The target is a TnsA endonuclease N-terminal domain-containing protein from Polyangiaceae.

Target sequence: MTAERWWRDEETGDLEIDVSAVSEPWRFDDEEHGIKHWKKVDFVFHWPETKELWLVEIKDPDNPYVQGDPARSIEDFKQKKLIHESLAPKAKDTFLHLLLDDALPAGTSITYIVLFACDALPPAKRAKYYRTAADELRRALGLPGPRGRSWVKADLYIKDCLILSLHEWNQEFGDRVKARRLSTV

Starting binder sequence: GKKKKKKKLRNYEILIFYLAFKILRIEKRILKAVESGDKKKGKEWYKEQREEIKDLKKNIRKILKKANKV

Predicted starting complex, target first:
């Protein structure tokens, strides 16, 4: 077993991802870019051996150490503003960066994964909010939705996207790319 | 105004991604030719595909420069 390497999106972040099993982990938000108003995802994880690439974004309205209004972030999520004004632009701009800089090998499967830690959502409706947000994100990225109405298909730059809670992230990826809340360890 | 600038930036984004998707289609074409071992696709054919990608990227960069001035 390789040594664990825990990455946060920023110094005040409370969520960490163990990148020890990522072949080429990259803190993408550290890249300087001359294009005005461009957005970036937090990380790019690349496994060249399996032609897999993840765009990774952390959104943590539950972070106990960040000043702000978690109710506004939750409302932006429910109203789809977070999707259209932040999450989708980050993925699209990052993809274009990778394409133009020859950092995207041909045949690479790209997945966009958002770790969205929001226990403040009502438990009875939480799964619905996450599923609805993921469907809206797919539409914003041009991917097929649950109704198959999206135009962009097999030629897609991004093949799939997920919006996962911390629990769902670890349930899906915990054997490979574990995440944890620092303040509870 | 502000509404006009936002629409212009959106139009640039649409064109940029149209060109980016053309690049992805060419990359897929190259990959299929390599994987199938198509011997009718020689060195010159691959050079032409790569040159087309290069030209498309050049055009995307030109449009990005225009978008930066908005």
């Amino acid at each position: 077993m390789t040594a664990e390497r825990w990455w946060r999106d920023e110094e005040t972040g409370d969520l960490e991802i163990d990148v020890s099993a990522v072949s080429e982990p990259w803190r993408f938000d550290d890249e300087e870019h001359g294009i005005k108003h461009w957005k970036k995802v937090d990380f790019v994880f690349h496994w060249p051996e399996t032609k897999e690439l993840w765009l990774v974004e952390i959104k943590d309205p539950d972070n106990p150490y960040v000043q702000g209004d978690p109710a506004r972030s939750i409302e932006d999520f429910k109203q789809k503003k977070l999707i259209h004004e932040s999450l989708a632009p980050k993925a699209k701009d990052t993809f274009l960066h990778l394409l133009l800089d020859d950092a995207l090998p041909a045949g690479t499967s790209i997945t966009y994964i958002v770790l969205f830690a929001c226990d403040a959502l009502p438990p009875a409706k939480r799964a619905k909010y996450y599923r609805t947000a993921a469907d809206e994100l797919r539409r914003a990225l041009g991917l097929p939705g649950p109704r198959g109405r999206s135009w962009v298909k097999a030629d897609l730059y991004i093949k799939d996207c997920l919006i996962l809670s911390l629990h769902e992230w670890n349930q899906e990826f915990g054997d490979r790319v574990k995440a944890r809340r620092l303040s509870t360890v | 105004g502000k509404k006009k600038k936002k629409k212009k930036l959106r139009n640039y984004e649409i064109l940029i991604f149209y060109l980016a998707f053309k690049i992805l289609r060419i990359e897929k074409r190259i990959l299929k030719a390599v994987e199938s071992g198509d011997k009718k696709k020689g060195k010159e054919w691959y050079k032409e595909q790569r040159e087309e990608i290069k030209d498309l990227k050049k055009n995307i960069r030109k449009i990005l420069k225009k978008a930066n001035k908005v």

All structures and effects described here are computational predictions, and none has been confirmed by experiment.

## Mutant 1

I14A+K28R+A67M+N68Q is predicted to improve binding over the starting binder and becomes the working design. The contacts do not explain why. Binder positions 14 and 67 make no lasting contact before or after, and R28 only grazes target D155 and L156. In helix 2, Q68 merely brushes target I35 and K36, giving up the packing and backbone hydrogen bond that N68 had there.

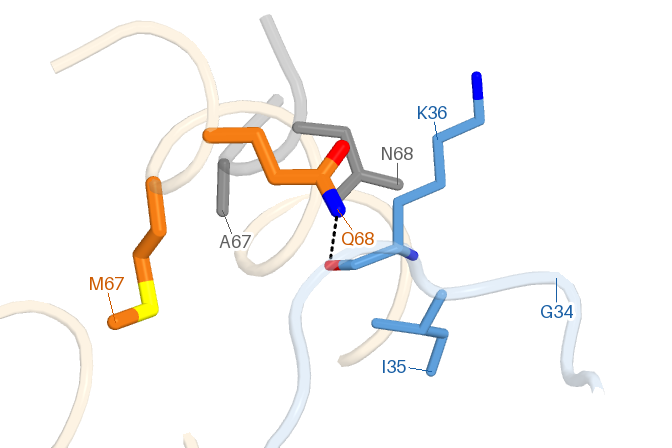
N68Q and A67M near target G34, I35 and K36, with old side chains in gray, new ones in orange and target residues in blue. Dashes in these pictures mark polar contacts in a single prediction; the description keeps to bonds found in a majority of the models.

## Mutant 2

Y18S+K32D+L64V is predicted to strengthen binding and is carried forward. Binder positions 18 and 32 stay out of contact. In helix 2, L64 rested against target W38, whereas the shorter, branched V64 meets both I35 and W38. In helix 1, F21 gains target W151 and L24 gains A154, although E13 now lies near the like-charged target D93. The binder may sit more snugly, but no single substitution can be credited.

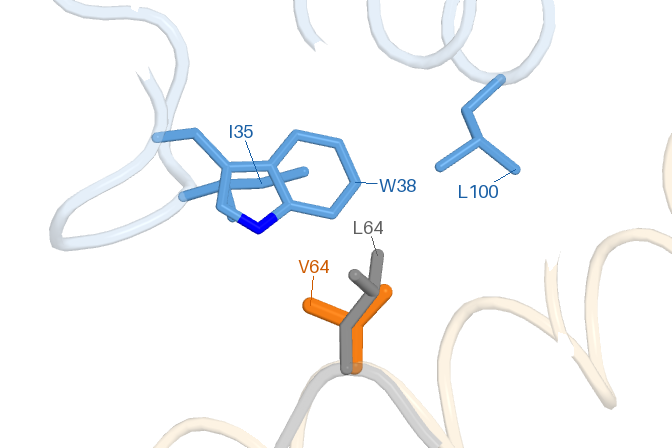
L64V beside target I35, W38 and L100.

## Mutant 3

E13L+E27Q+R61M is predicted to weaken binding greatly, so the working design stands. L13 trades a salt bridge with target K92 for contact with W38, while position 27 remains marginal. M61 cannot reproduce the hydrogen bond from R61 to the target L100 backbone, and binder K57 loses its bond to the L99 backbone. New contacts with target H37 apparently cannot offset these polar losses.

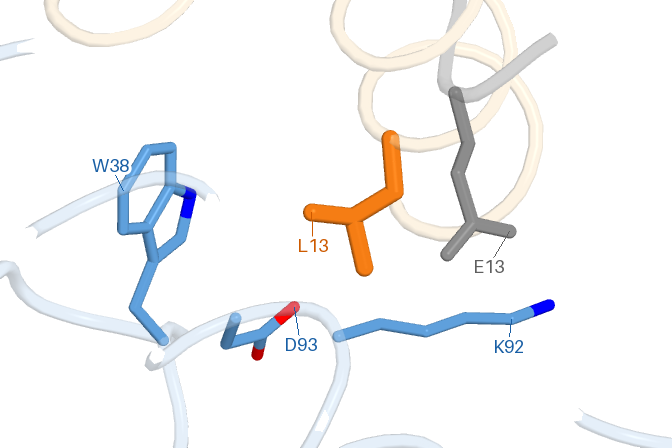
E13L with target W38, K92 and D93.

## Mutant 4

F17L+L24Y+I60H is predicted to impair binding severely and is discarded. No reliable complex emerges. In the working design, F17 and L24 in helix 1 share target F95 and Y157, and I60 in helix 2 lies against L100. Reshaping these largely hydrophobic contacts together, partly with more polar groups, may be more than the interface tolerates.

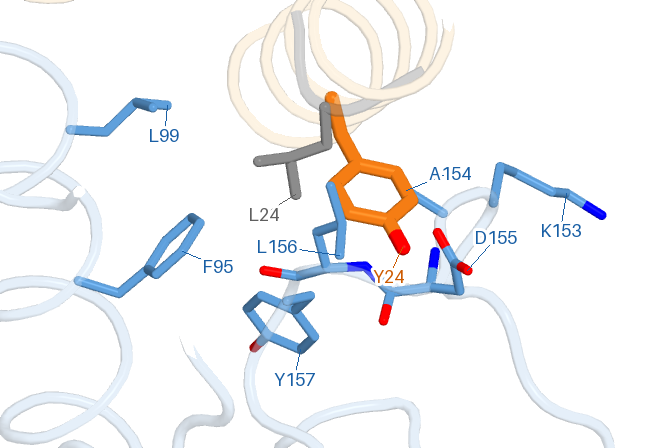
L24Y, laid onto the working design's pose, near target F95, L156 and Y157.

## Mutant 5

I53V leaves predicted binding essentially unchanged and is not adopted. Neither side chain at this helix 2 position holds a contact with the target, so removing a methyl group plausibly matters little.

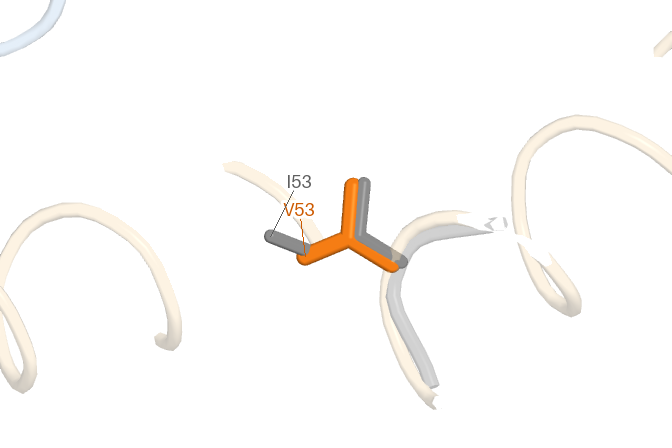
I53V, with no target residue close enough to be drawn.

## Mutant 6

I16V+R28W+R61A+Q68M is predicted to diminish binding sharply and is set aside. V16 keeps target L96, and position 68 remains peripheral. In the working design, R28 now forms a salt bridge with target D155, which the neutral W28 cannot replace by leaning on K153 and L156. A61 loses the hydrogen bond to the target L100 backbone. Binder K57 and L24 also shed contacts, suggesting that both helices loosen.

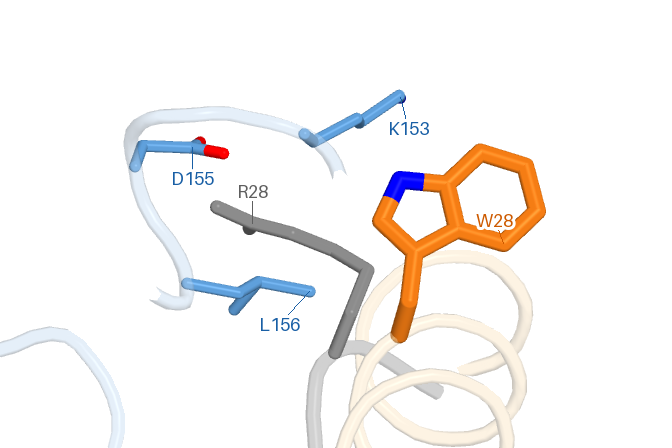
R28W beside target K153, D155 and L156.

## Mutant 7

With F21W+R25Q+I60V, the binder is predicted to bind far more weakly, and the working design is retained. F21 in helix 1 nestles along the target loop from W151 to A154 and against Y157, but W21 keeps only Y157. Q25 loses the hydrogen bond from R25 to the target K153 backbone, while V60 still meets L100. The weakened hold on this loop is a likely cause.

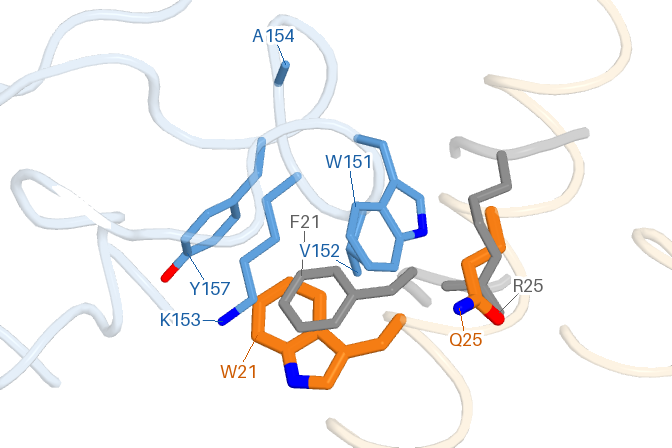
F21W and R25Q beside target W151, V152, K153, A154 and Y157.

## Mutant 8

A20G+K57E+V64I is predicted to impair binding heavily and is dropped. E57 still touches target L100 but loses lysine's hydrogen bond to the L99 backbone and its salt bridge with D102, an acid that should repel glutamate. I64 keeps target W38 but not I35. G20 stays marginal, though glycine may destabilize helix 1, where contacts with target K92 and L96 are lost.

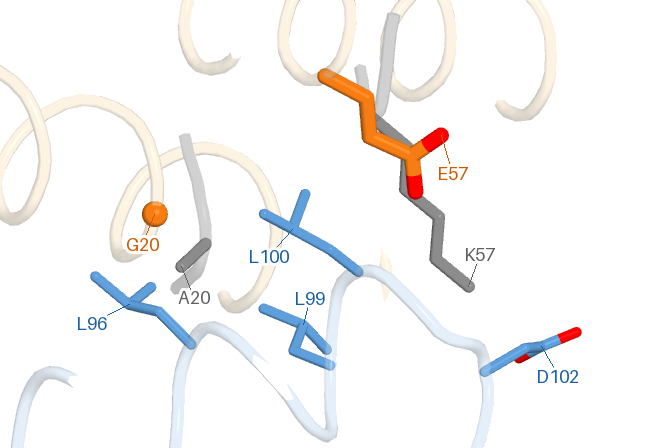
K57E and A20G near target L96, L99, L100 and D102.

## Mutant 9

F21S+R25Y+E27L+I60V is predicted to weaken binding drastically and is not kept. The complex cannot be modelled with confidence, so any explanation rests on the old contacts. Serine is probably too small and polar to replace F21 against target W151, V152 and Y157, and tyrosine may not reproduce the bond from R25 to the K153 backbone.

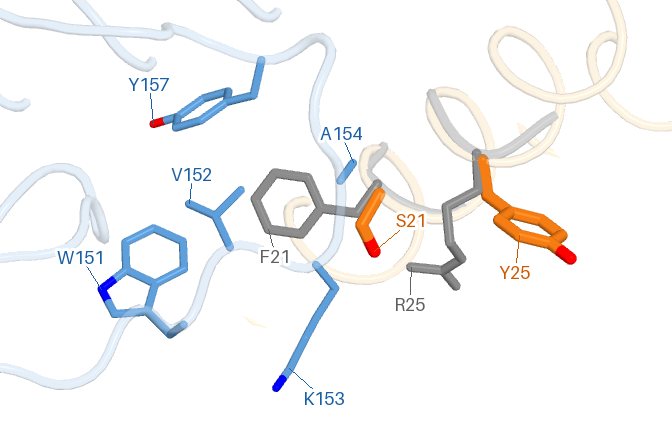
F21S and R25Y, laid onto the working design's pose, near target W151, V152, K153 and Y157.

## Mutant 10

F21K+L24F+E27Q+L31N, all in helix 1, is predicted to diminish binding greatly, and the working design stays. K21 retains only target Y157, and the larger F24 exchanges A154 for L104. Q27 and N31 lie against target A106, with N31 also hydrogen bonding to target K51. The helix seems to shift, since binder E35 gains a salt bridge with K51 while E13 loses its own with K92.

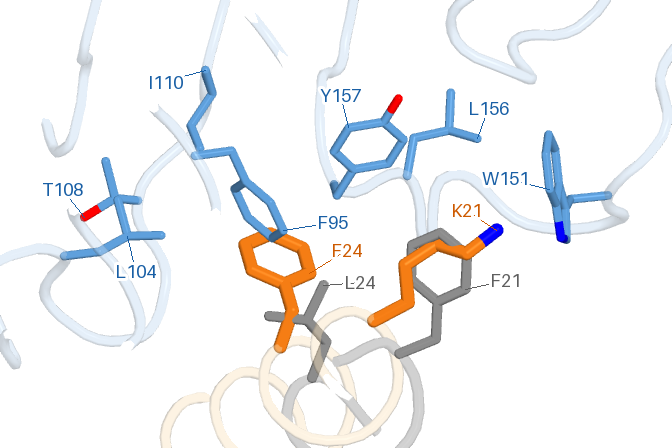
L24F and F21K among target F95, L104, W151, L156 and Y157.

## Mutant 11

R28A alone is predicted to impair binding substantially and is rejected. Alanine touches target K153 but loses both the salt bridge with D155 and the packing against L156, and binder L24 slips from A154. This isolated substitution suggests that a long, positively charged side chain here secures helix 1 to the target loop.

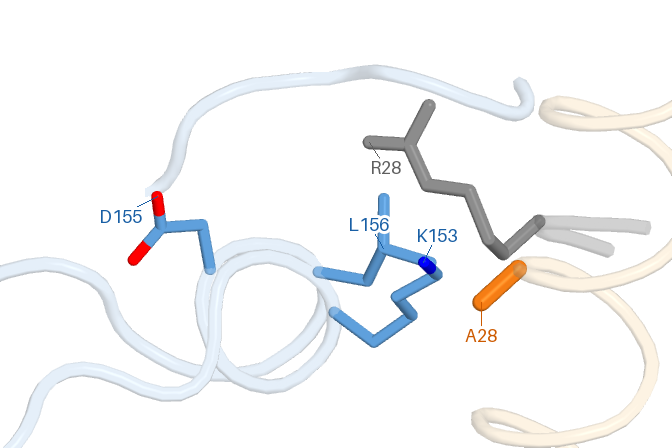
R28A beside target K153, D155 and L156.

## Mutant 12

F17Y+R25V+E27D+I60P is predicted to weaken binding severely and is abandoned. No dependable binding mode is found. Proline probably disrupts helix 2 where I60 met target L100, and valine cannot supply the side-chain hydrogen bond to the K153 backbone. Y17 also brings a hydroxyl toward target F95 and L96, but these effects cannot be separated.

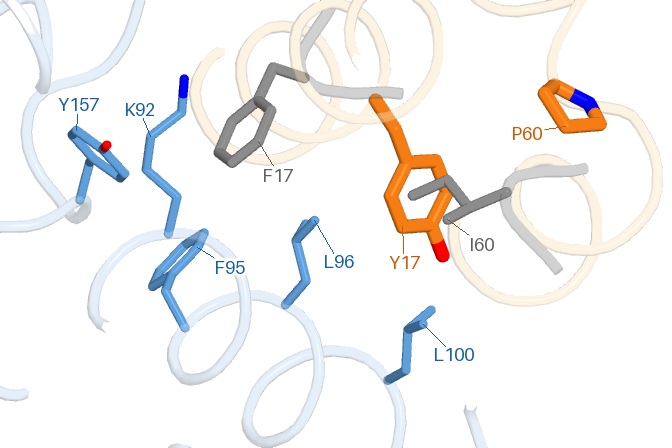
F17Y and I60P, laid onto the working design's pose, near target K92, F95, L96, L100 and Y157.

## Mutant 13

K57V is predicted to diminish binding, so lysine stays. The short, uncharged valine only skims target L100 and loses the bonds to D102 and the L99 backbone. Lysine probably suits this helix 2 site because its aliphatic stem covers the leucine while its amine reaches the polar partners.

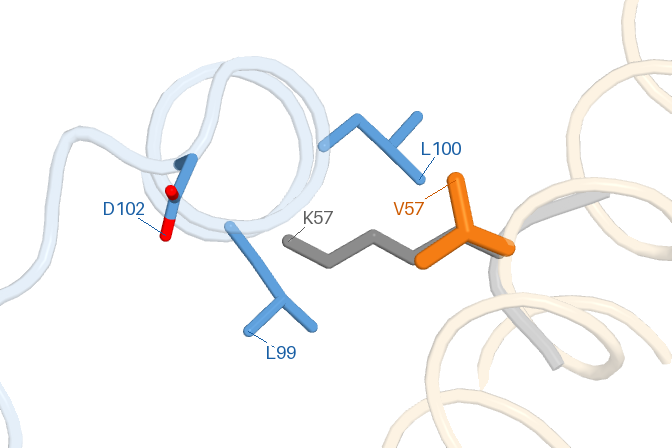
K57V beside target L99, L100 and D102.

## Mutant 14

E13D is predicted to boost binding and enters the working design. Like glutamate, aspartate forms a salt bridge with target K92 while lying near the acidic D93. The differences appear elsewhere: binder L9 meets target H37, M67 meets W38, and Q68 hydrogen bonds to the K36 backbone. The shorter acid may let the binder settle closer to this loop.

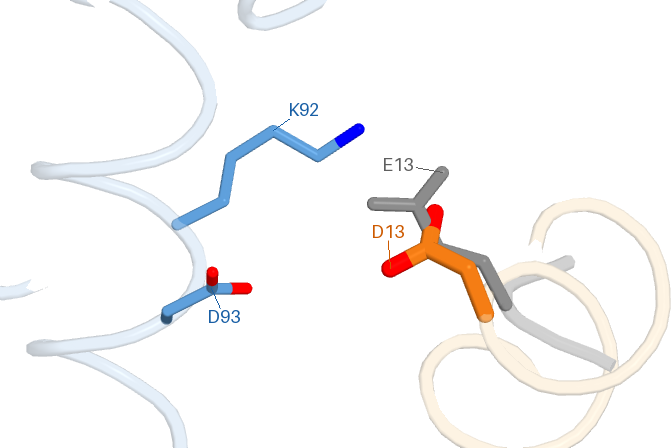
E13D beside target K92 and D93.

## Mutant 15

V64T is predicted to weaken binding and is not retained. Threonine matches valine in shape but replaces a methyl with a hydroxyl. It keeps target I35 and loses W38, while binder Q68 loses its bond to the K36 backbone. The site appears to prefer a fully nonpolar side chain.

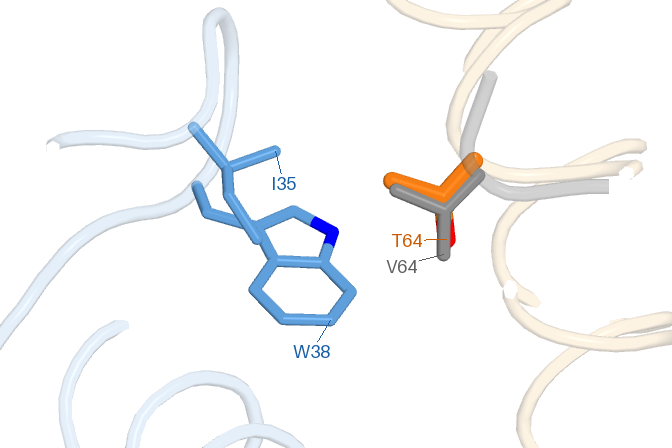
V64T beside target I35 and W38.

## Mutant 16

A20S+L31F+M67Y is predicted to impair binding markedly, leaving the working design in place. S20 remains marginal, and Y67 preserves methionine's contacts with target H37 and W38. F31, however, loses the hold that L31 had on target A106 and L156. Binder D13 also loses its salt bridge, and the Q68 hydrogen bond moves from target K36 to G34, hinting at a shifted binder.

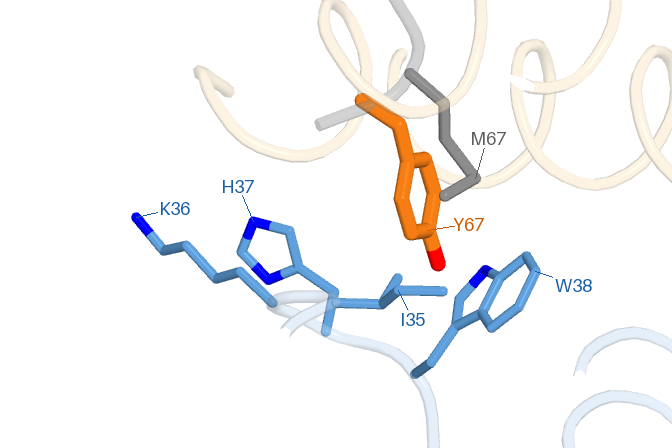
M67Y near target I35, K36, H37 and W38.

## Mutant 17

L31Y by itself is predicted to diminish binding strongly and is discarded. Like phenylalanine, tyrosine fails to stay against target A106 and L156, suggesting that an aromatic ring fits poorly at this point on helix 1. The disturbance spreads, as binder D13 parts from target K92 and K57 from L100.

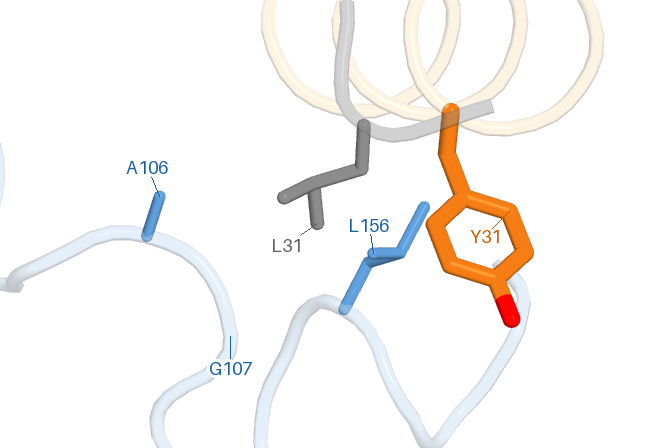
L31Y near target A106, G107 and L156.

## Mutant 18

F17M has no appreciable effect on predicted binding, and phenylalanine is kept. Methionine retains target L96 and reaches Y157 in place of K92 and F95. A flexible hydrophobic side chain can apparently stand in for the ring at this helix 1 position.

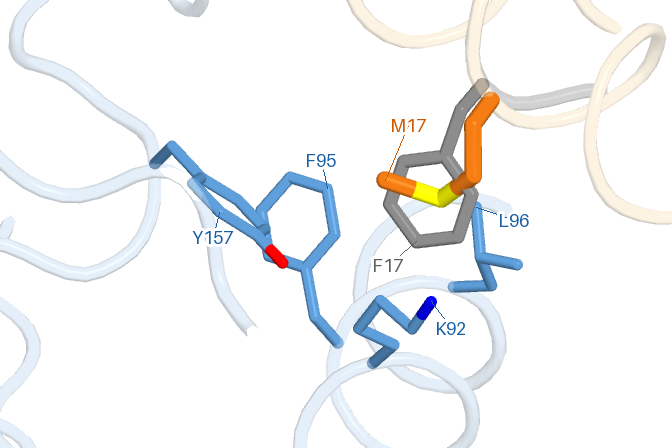
F17M among target K92, F95, L96 and Y157.

## The resulting design

The best design overall is mutant 14, which carries E13D+I14A+Y18S+K28R+K32D+L64V+A67M+N68Q. Its interface is modelled with confidence, and it is predicted to bind far more strongly than the starting binder.

Final binder sequence: GKKKKKKKLRNYDALIFSLAFKILRIERRILDAVESGDKKKGKEWYKEQREEIKDLKKNIRKIVKKMQKV

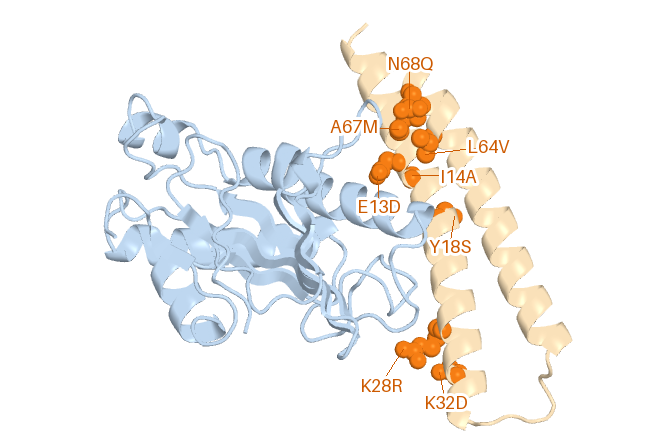
The final complex, with the target in pale blue, the binder in pale orange and side chains that differ from the start as orange spheres.

## What the target wants from a binder

The predictions favor a hydrophobic face held in place by charged side chains. On binder helix 1, I16, F17, I23 and L24 cover target F95, L96 and L99, while F21, L24 and L31 engage the W151 to Y157 loop. On helix 2, I60 meets target L100, and V64 and M67 cover the I35 to W38 loop. Single substitutions support leucine over tyrosine at 31 and valine over threonine at 64, with phenylalanine or methionine acceptable at 17.

Around this face, the predictions favor arginine at 28 for target D155, lysine at 57 for D102 and the L99 backbone, and aspartate over glutamate at 13 for K92. The backbone hydrogen bonds from R25 and R61 also seem worth preserving, as do F21, L24 and I60, although these residues were changed only in combination. The substitutions to avoid are those that remove the positive charges at 28 or 57, put an aromatic ring at 31, make position 64 polar or, more tentatively, place proline or glycine within the binding helices.